# A nanobody against rat kininogen-1, one side chain at a time

The surface covered by this nanobody lay on a cystatin-type domain of rat kininogen-1. It ran from a helix, across a stretch of strand, to a region of loops and a short helical turn, mixing aromatic and aliphatic side chains with acidic ones.

The target sequence: CNDESLFQAVDTALKKYNAGLKSGNQFVLYQVTEGTKKDGSKTFYSFKYQIKEGNCSVQSGFAWQDCDFKDAEEAATGECTATLEKRRNNKFSIATQICNITPGK

The starting nanobody (VHH): EVQLVESGGGLVQAGGSLRLSCAASGFPISYTRMGWYRQAPGKQRVVVASIRGSGKTEYPDSVKGRFTISRDNAKNTVYLQMNSLKPEDTAVYYCAKIPPSSYGEFYHWGQGTQVTVSS

Co-folded model of the target and the binder:
């Protein structure tokens, strides 16, 4: 098994989500709850992942991996479902992604 | 490239104190979860202190009240103050960059510094 490709797909999805944010803090990966790979003429990764608001501004230039979570009471949380196609050279394109965000207090 | 360099270990008598330092490079510790771990011969590496990006600290009961983690964000350095040392604290101590979650991330470790507590 090669969990590295699934992690790279999740990383791609979260980085794309964060890049779409206009303001506020980046979200940080909390957990991947479901993940599958479907091989055929094309390879797809489908997964569900949970995110929480981090302590880095979206304008900081830091990757989500370098940011810690914001305090639990204050952190927004999210549930995301995504399907990505694996391309050449461990690159991915996003077929679908939906994130549902619950604001923090 | 993430690098962690520990220093400050050595031989100390029981009841004594040591301060360990961990110089970090390649990332800003101010936003990152950092920790100190130790490993005695034949045992698993275990956490003895952690500090979150917020500054919140956590300790296991075995060292609570005796060990204090702190940081100097301007120097990008993490410290472990160890007081009231016991022979059972003898171990190699490691600085760690702790990933925010368990999925697919890697801890980054320093090379370790030996702490020996004599009775």
């Amino acid at each position: 098994c090669n969990d590295e490709s699934l992690f790279q797909a999740v990383d791609t999805a979260l980085k794309k989500y964060n890049a779409g944010l206009k303001s506020g803090n980046q979200f940080v990966l909390y957990q991947v709850t479901e993940g599958t790979k479907k091989d055929g003429s094309k390879t797809f990764y489908s997964f569900k992942y949970q995110i929480k608001e981090g302590n880095c501004s979206v304008q900081s230039g830091f990757a989500w991996q370098d940011c810690d979570f914001k305090d639990a009471e204050e952190a927004a949380t999210g549930e995301c479902t995504a399907t990505l196609e694996k391309r050449r050279n461990n690159k991915f394109s996003i077929a679908t992604q939906i994130c549902n965000i619950t604001p923090g207090k | 490239e993430v690098q962690l360099v520990e220093s400050g270990g050595g031989l100390v008598q029981a009841g004594g104190s040591l301060r360990l330092s961990c110089a970090a490079s390649g990332f800003p510790i101010s936003y990152t979860r950092m920790g100190w771990y130790r490993q005695a011969p034949g045992k698993q590496r275990v956490v003895v202190a952690s500090i979150r990006g917020s500054g919140k600290t956590e300790y296991p009961d075995s060292v609570k009240g005796r060990f204090t983690i702190s940081r100097d964000n301007a120097k990008n350095t993490v410290y472990l103050q160890m007081n009231s040392l016991k022979p059972e604290d003898t171990a190699v101590y490691y600085c760690a960059k702790i990933p925010p979650s368990s999925y697919g991330e890697f801890y980054h470790w320093g090379q370790g510094t030996q702490v020996t507590v004599s009775s």

All structures and outcomes here were computed rather than measured, so every statement about binding is a prediction from a modeled interface. Residues are numbered sequentially along each chain, not by an antibody scheme. Each trial mutated the best design so far, called the reference, and was judged against it.

## The aromatic contacts of CDR3 and CDR1

Trial 1 made Tyr103→Phe in the binder's CDR3, where the tyrosine lay against the target's Phe7, Leu29 and Val32. The variant was predicted to bind worse and was dropped. It could not be placed reliably on the target, and the original contacts did not explain why losing a hydroxyl would matter.

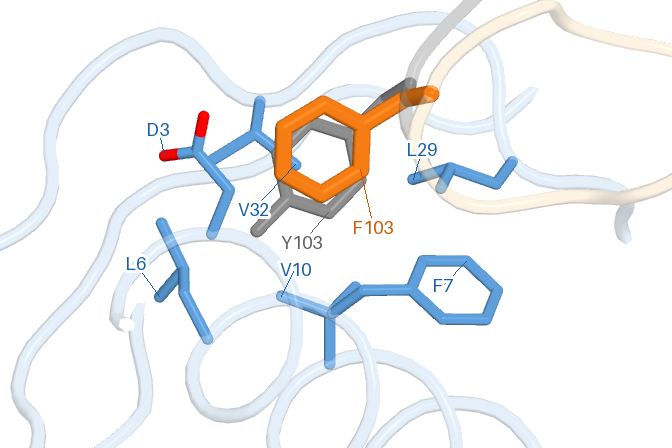
Tyr103→Phe, with the old side chain in gray, the new one in orange and target residues, including Phe7, Leu29 and Val32, in blue. Only one of the repeated predictions is pictured each time, with dashes for its possible hydrogen bonds; the discussion ignores those that don't recur across predictions.

Trial 2 made Tyr31→His in CDR1. The tyrosine touched the target's Asn55, Cys56 and Phe62, while its backbone hydrogen-bonded to Asn55 and to the backbone of Asp68. The predicted grip was tighter than before, and this variant became the reference. Histidine kept all those interactions, and the binder's Glu105 gained contact with target Gln65. The smaller ring may have fitted more comfortably, though the unchanged local contacts left the reason open.

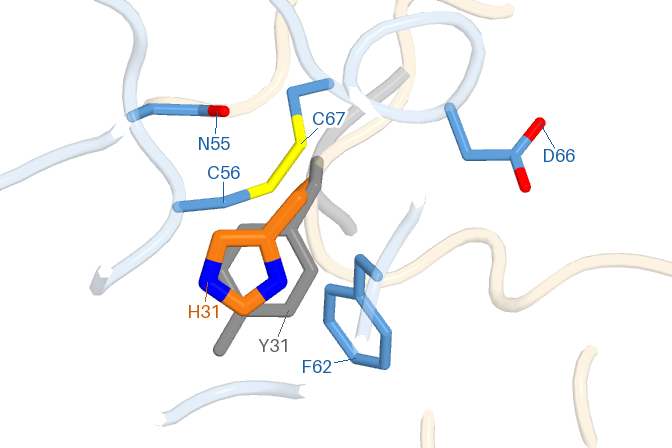
Tyr31→His beside the target's Asn55, Cys56 and Phe62.

Trial 3 tested Ser30→Ile next door, where the serine only grazed target Phe62. The modeled interface was plausibly less stable, so serine stayed. Isoleucine did settle against Phe62, and the binder's Thr32 and Phe106 gained packing. However, binder Ser101 lost its hold on the target's Leu29 and Tyr30, and Glu105 left target Gln65. Extra bulk in CDR1 may have shifted the binder at CDR3's expense.

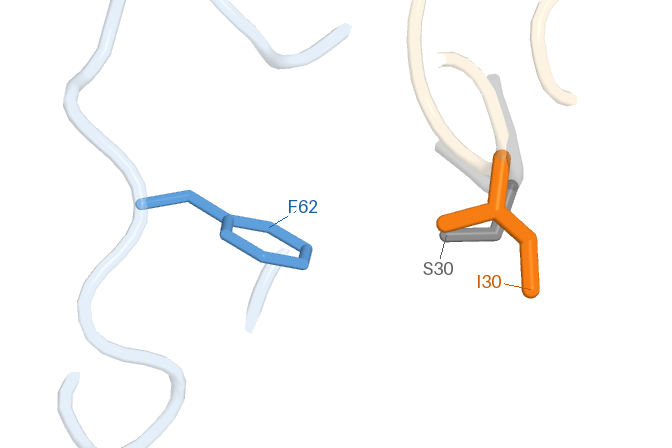
Ser30→Ile beside the target's Phe62.

## CDR3 along the helical turn and the strand

Trial 4 made Lys97→Ser. The lysine formed a salt bridge with target Asp66 and a hydrogen bond to the backbone of target Gln65. Interaction was predicted to be strongly disfavored, and lysine was retained. No dependable binding arrangement emerged. Serine is short and uncharged, so it probably could neither reach the aspartate nor balance its charge.

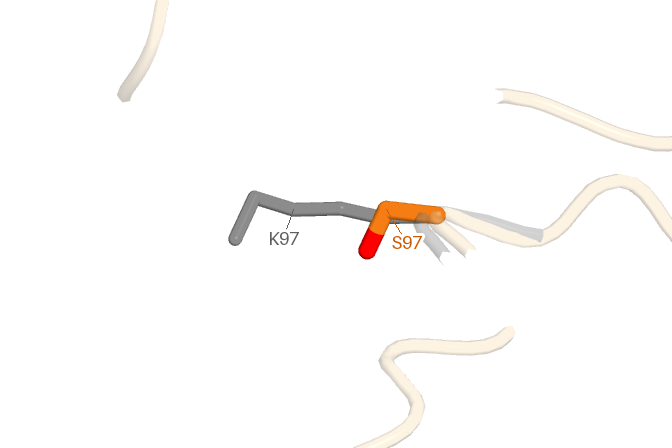
Lys97→Ser, with the old binder laid onto the new pose and no target residue near enough to be drawn.

Trial 5 made Ser101→Leu, replacing a residue that hydrogen-bonded to the backbone of target Leu29 and rested against Tyr30. The prediction was no real gain or loss, and the reference stood. Leucine touched the target's Phe7, Leu29 and Tyr30, while contacts elsewhere in CDR3 shifted. Added hydrophobic packing may have roughly paid for the missing hydrogen bond.

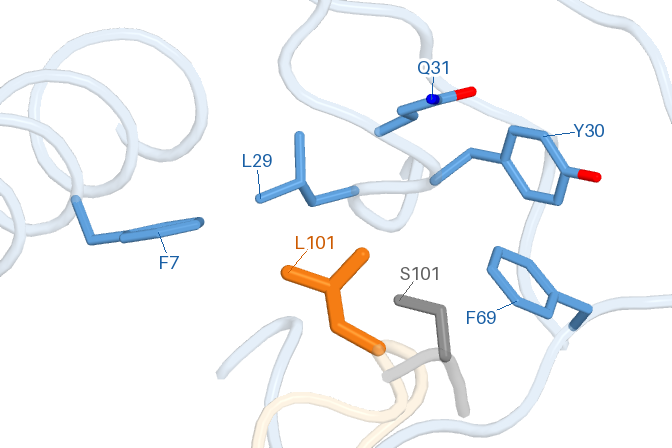
Ser101→Leu among the target's Phe7, Leu29 and Tyr30.

Trial 6 combined His31→Tyr in CDR1 with Pro100→Lys in CDR3. The histidine sat against the target's Asn55, Cys56 and Phe62, and the proline against its Val28 and Phe69. The predicted grip was far looser, and neither mutation was kept. The variant had no trustworthy placement to inspect. A long, charged lysine could be a poor match for the proline's nonpolar neighbors, but the return to tyrosine also undid an earlier improvement, so the loss could not be assigned to lysine alone.

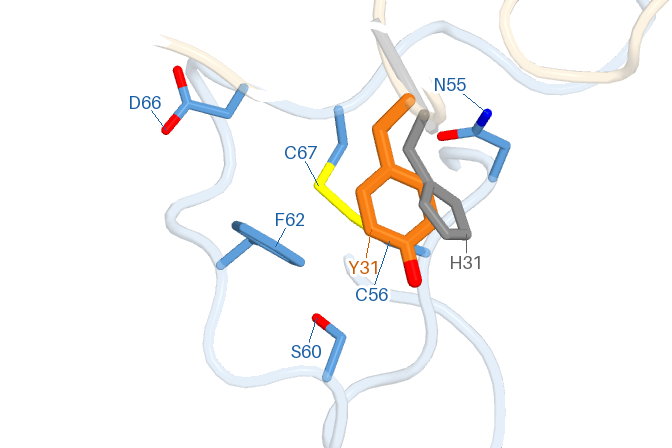
His31→Tyr near the target's Asn55, Cys56 and Phe62.

## The middle of CDR3

Trial 7 repeated Tyr103→Phe, now with His31 in the binder. In this reference, the tyrosine touched the target's Gln31 and Val32 and hydrogen-bonded to the Val32 backbone. The modeled interface was plausibly as stable as before, and tyrosine stayed. Phenylalanine nestled among the target's Leu6, Phe7, Leu29 and Val32. Binder His31 gained a hydrogen bond to the backbone of target Asn55, while Ser101 lost its bond to target Leu29. The contrast with trial 1 suggested that a mutation's effect can depend on a residue in another loop.

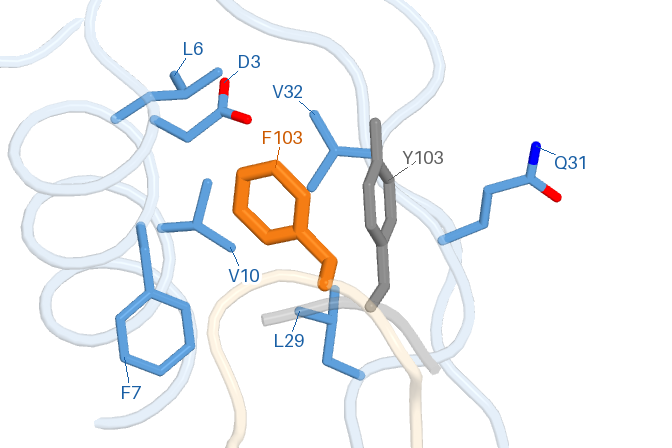
Tyr103→Phe with the target's Leu6, Phe7, Leu29, Gln31 and Val32.

Trial 8 made Tyr103→Thr, removing the ring that lay against target Gln31 and Val32. Interaction was predicted to be essentially unaffected, leaving the reference in place. Threonine touched target Phe7, as did the binder's Phe106, while Ser101 again lost its hydrogen bond. An aromatic ring seemed dispensable in this background, perhaps because neighboring residues could repack.

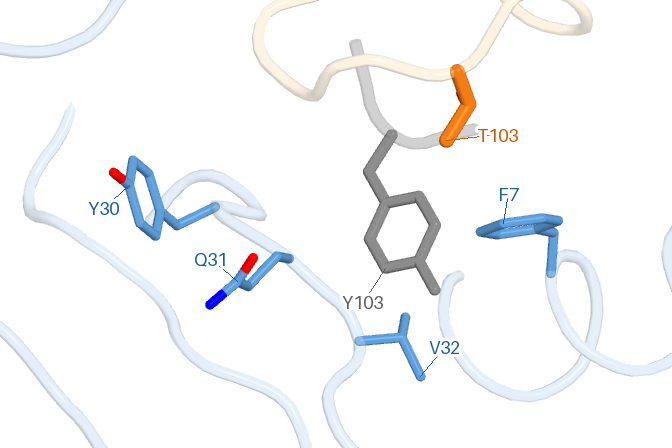
Tyr103→Thr near the target's Phe7, Gln31 and Val32.

Trial 9 made Pro100→Tyr, at the residue that met the target's Val28 and Phe69. This variant was predicted to bind far worse and was dropped. Its position on the target was too uncertain to yield contacts. The large ring may not have fitted the space that compact proline occupied, a reading also consistent with the lysine in trial 6.

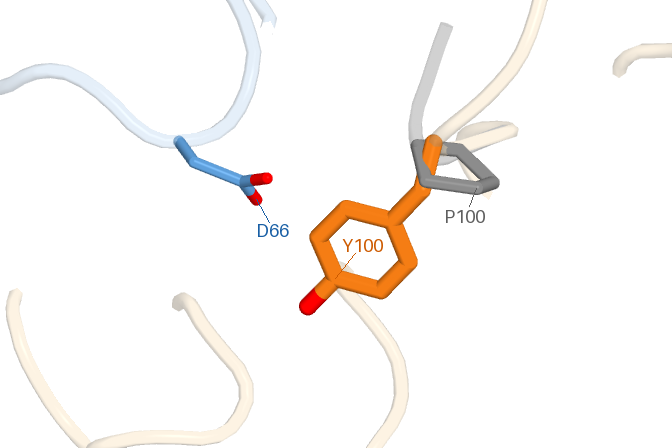
Pro100→Tyr with the target's Asp66, the old binder laid onto the new pose.

## The target's loops around Phe62 and Asp68

Trial 10 made Arg52→His in CDR2, where arginine lay against target Asp68 and formed a salt bridge with it. The predicted grip was about as tight as before, and arginine stayed. Histidine scarcely reached Asp68, but the binder's Arg33 took over the salt bridge. That replacement probably cushioned the change by keeping a positive partner beside the aspartate.

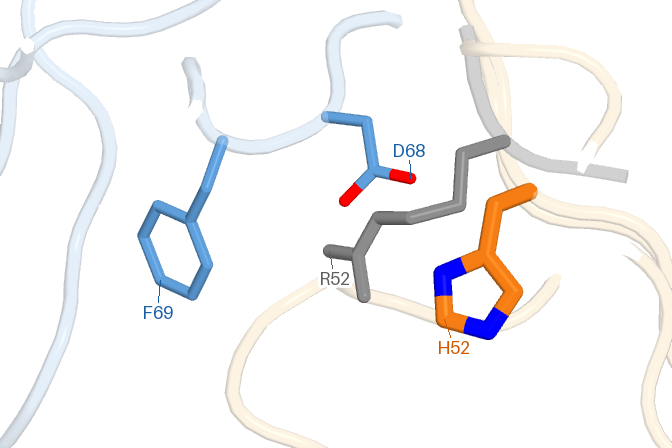
Arg52→His beside the target's Asp68 and Phe69.

Trial 11 paired Pro28→Leu in CDR1 with Tyr103→Ile. The proline rested on target Phe62, while the tyrosine touched target Gln31 and Val32 and bonded to the latter's backbone. The modeled interface was plausibly about as stable, so neither mutation was carried forward. Leucine still met Phe62, and isoleucine lay against the target's Phe7 and Leu29. Both positions may have been tolerant, although opposing effects could also have canceled.

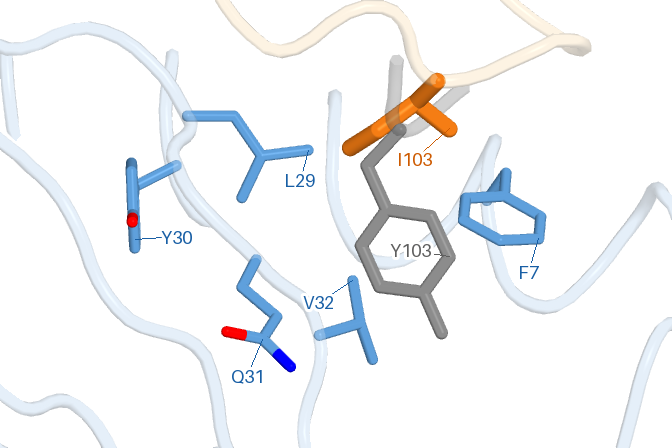
Tyr103→Ile with the target's Phe7, Leu29, Gln31 and Val32.

Trial 12 paired Pro28→Thr with Pro100→Ala. The first proline touched target Phe62, and the second target Val28 and Phe69. Interaction was predicted to be favored, and the double mutant became the reference. Threonine kept the Phe62 contact, while alanine met the target's Asp68 and Phe69. The binder's Thr32 and Lys97 gained packing against target Asp66, and its Phe106 reached target Phe7, though Tyr103 and Glu105 gave up some contact. Replacing rigid prolines with small residues may have let the loops settle, but neither mutation was tested alone.

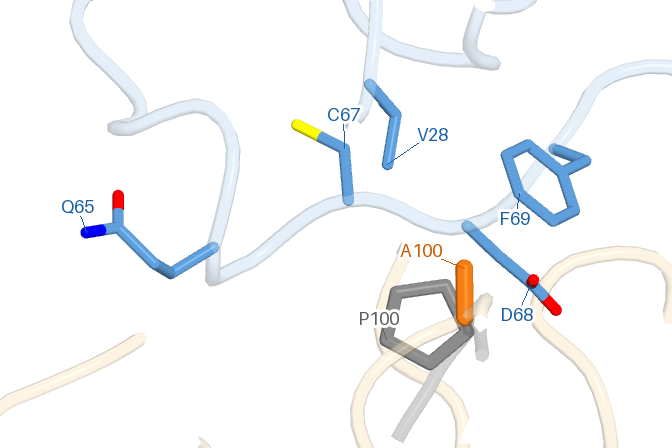
Pro100→Ala among the target's Val28, Asp68 and Phe69.

## CDR3 between the strand and the first helix

Trial 13 made Ser101→Thr. The serine still hydrogen-bonded to the backbone of target Leu29 and touched Tyr30. The modeled interface was plausibly less stable, and serine was retained. Threonine lay against both residues but bonded to the Tyr30 backbone instead. Elsewhere, binder Thr32 lost its hydrogen bond to target Asp66, and the binder's Lys97 and Ala100 lost packing against that acidic region. The branched side chain may have nudged the binder away from it.

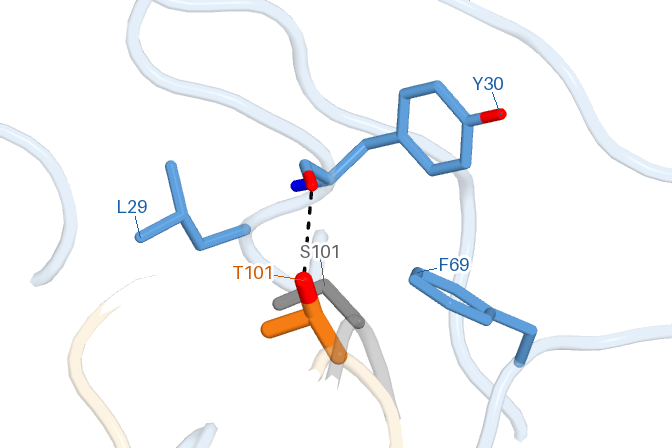
Ser101→Thr beside the target's Leu29, Tyr30 and Phe69.

Trial 14 made Glu105→Tyr, where the glutamate touched Phe7 on the target's first helix. The variant was a keeper, predicted to bind better, and became the reference. Tyrosine kept the Phe7 contact and also lay against target Glu4. An aromatic ring probably made a better partner for phenylalanine, and removing a negative charge may have eased repulsion from this acidic helix.

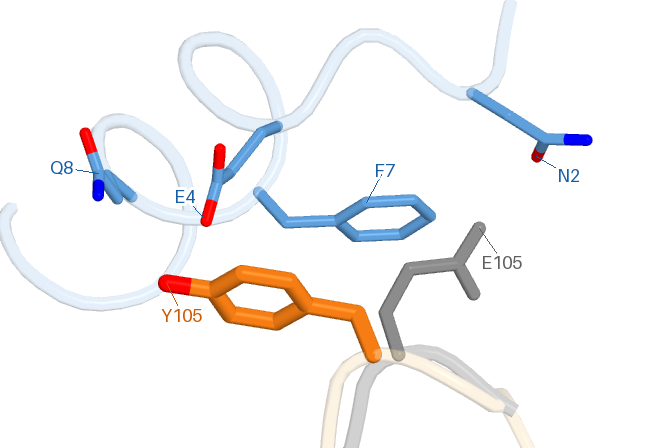
Glu105→Tyr near the target's Glu4, Phe7 and Gln8.

Trial 15 tried Ser101→Thr with Tyr105 now in the binder, again replacing a serine that bonded to the backbone of target Leu29 and touched Tyr30. The predicted grip was neither appreciably tighter nor looser, so serine stayed. Threonine touched Leu29 and again bonded to the Tyr30 backbone. The binder's Thr32 lost packing against target Asp66, and its Arg52 and Gly53 loosened their contact with target Asp68. These changes did not explain why the mutation was tolerated this time.

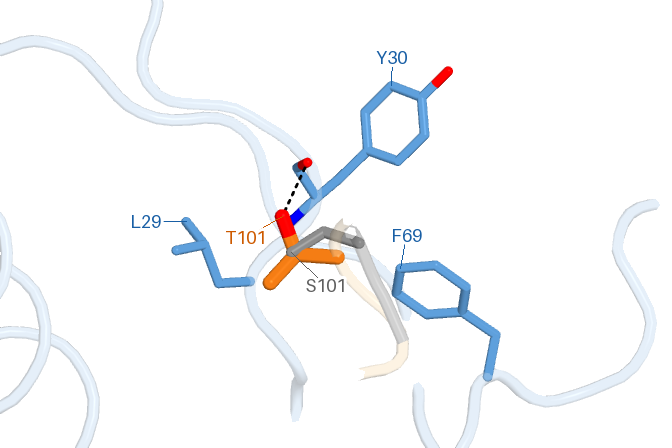
Ser101→Thr with the target's Leu29, Tyr30 and Phe69.

## The whole interface

The best design overall came from trial 14 and ranked far above the start in predicted binding. It carried Pro28→Thr, Tyr31→His, Pro100→Ala and Glu105→Tyr, and its interface was modeled with confidence.

Its sequence: EVQLVESGGGLVQAGGSLRLSCAASGFTISHTRMGWYRQAPGKQRVVVASIRGSGKTEYPDSVKGRFTISRDNAKNTVYLQMNSLKPEDTAVYYCAKIPASSYGYFYHWGQGTQVTVSS

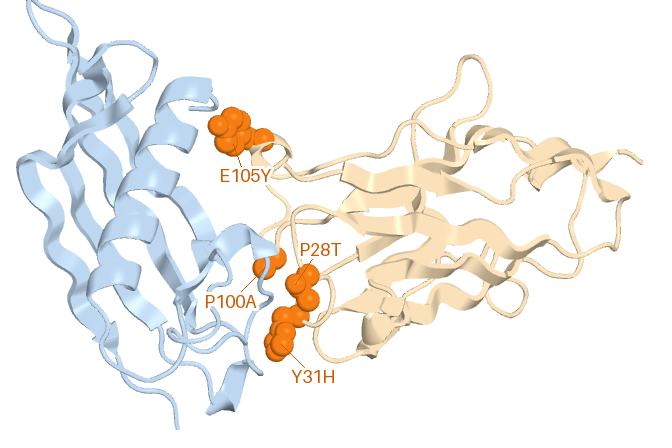
The final complex, with the target in pale blue, the binder in pale orange and side chains that differ from the start as orange spheres.

The predictions favored positive partners for the target's aspartates: binder Lys97 for Asp66, and an arginine for Asp68, whether Arg52 or Arg33. Hydrogen bonds from the binder's His31, Thr32 and Gly53 reinforced that region. Beside target Phe62, histidine was preferred to tyrosine at binder position 31, while position 28 kept contact as proline, leucine or threonine.

Across the site, the predictions favored tyrosine over glutamate at binder position 105, joining Tyr103 and Phe106 around target Phe7. Position 103 tolerated other side chains once His31 was present. Position 100 suited a compact residue, either proline or, alongside Thr28, alanine. At position 101, nothing tried surpassed serine and its hydrogen bond to the target's strand. The changes to avoid, by these predictions, were above all losing the lysine at 97 or putting a large side chain at 100, followed by isoleucine at 30 and, depending on the background, threonine at 101 or phenylalanine at 103.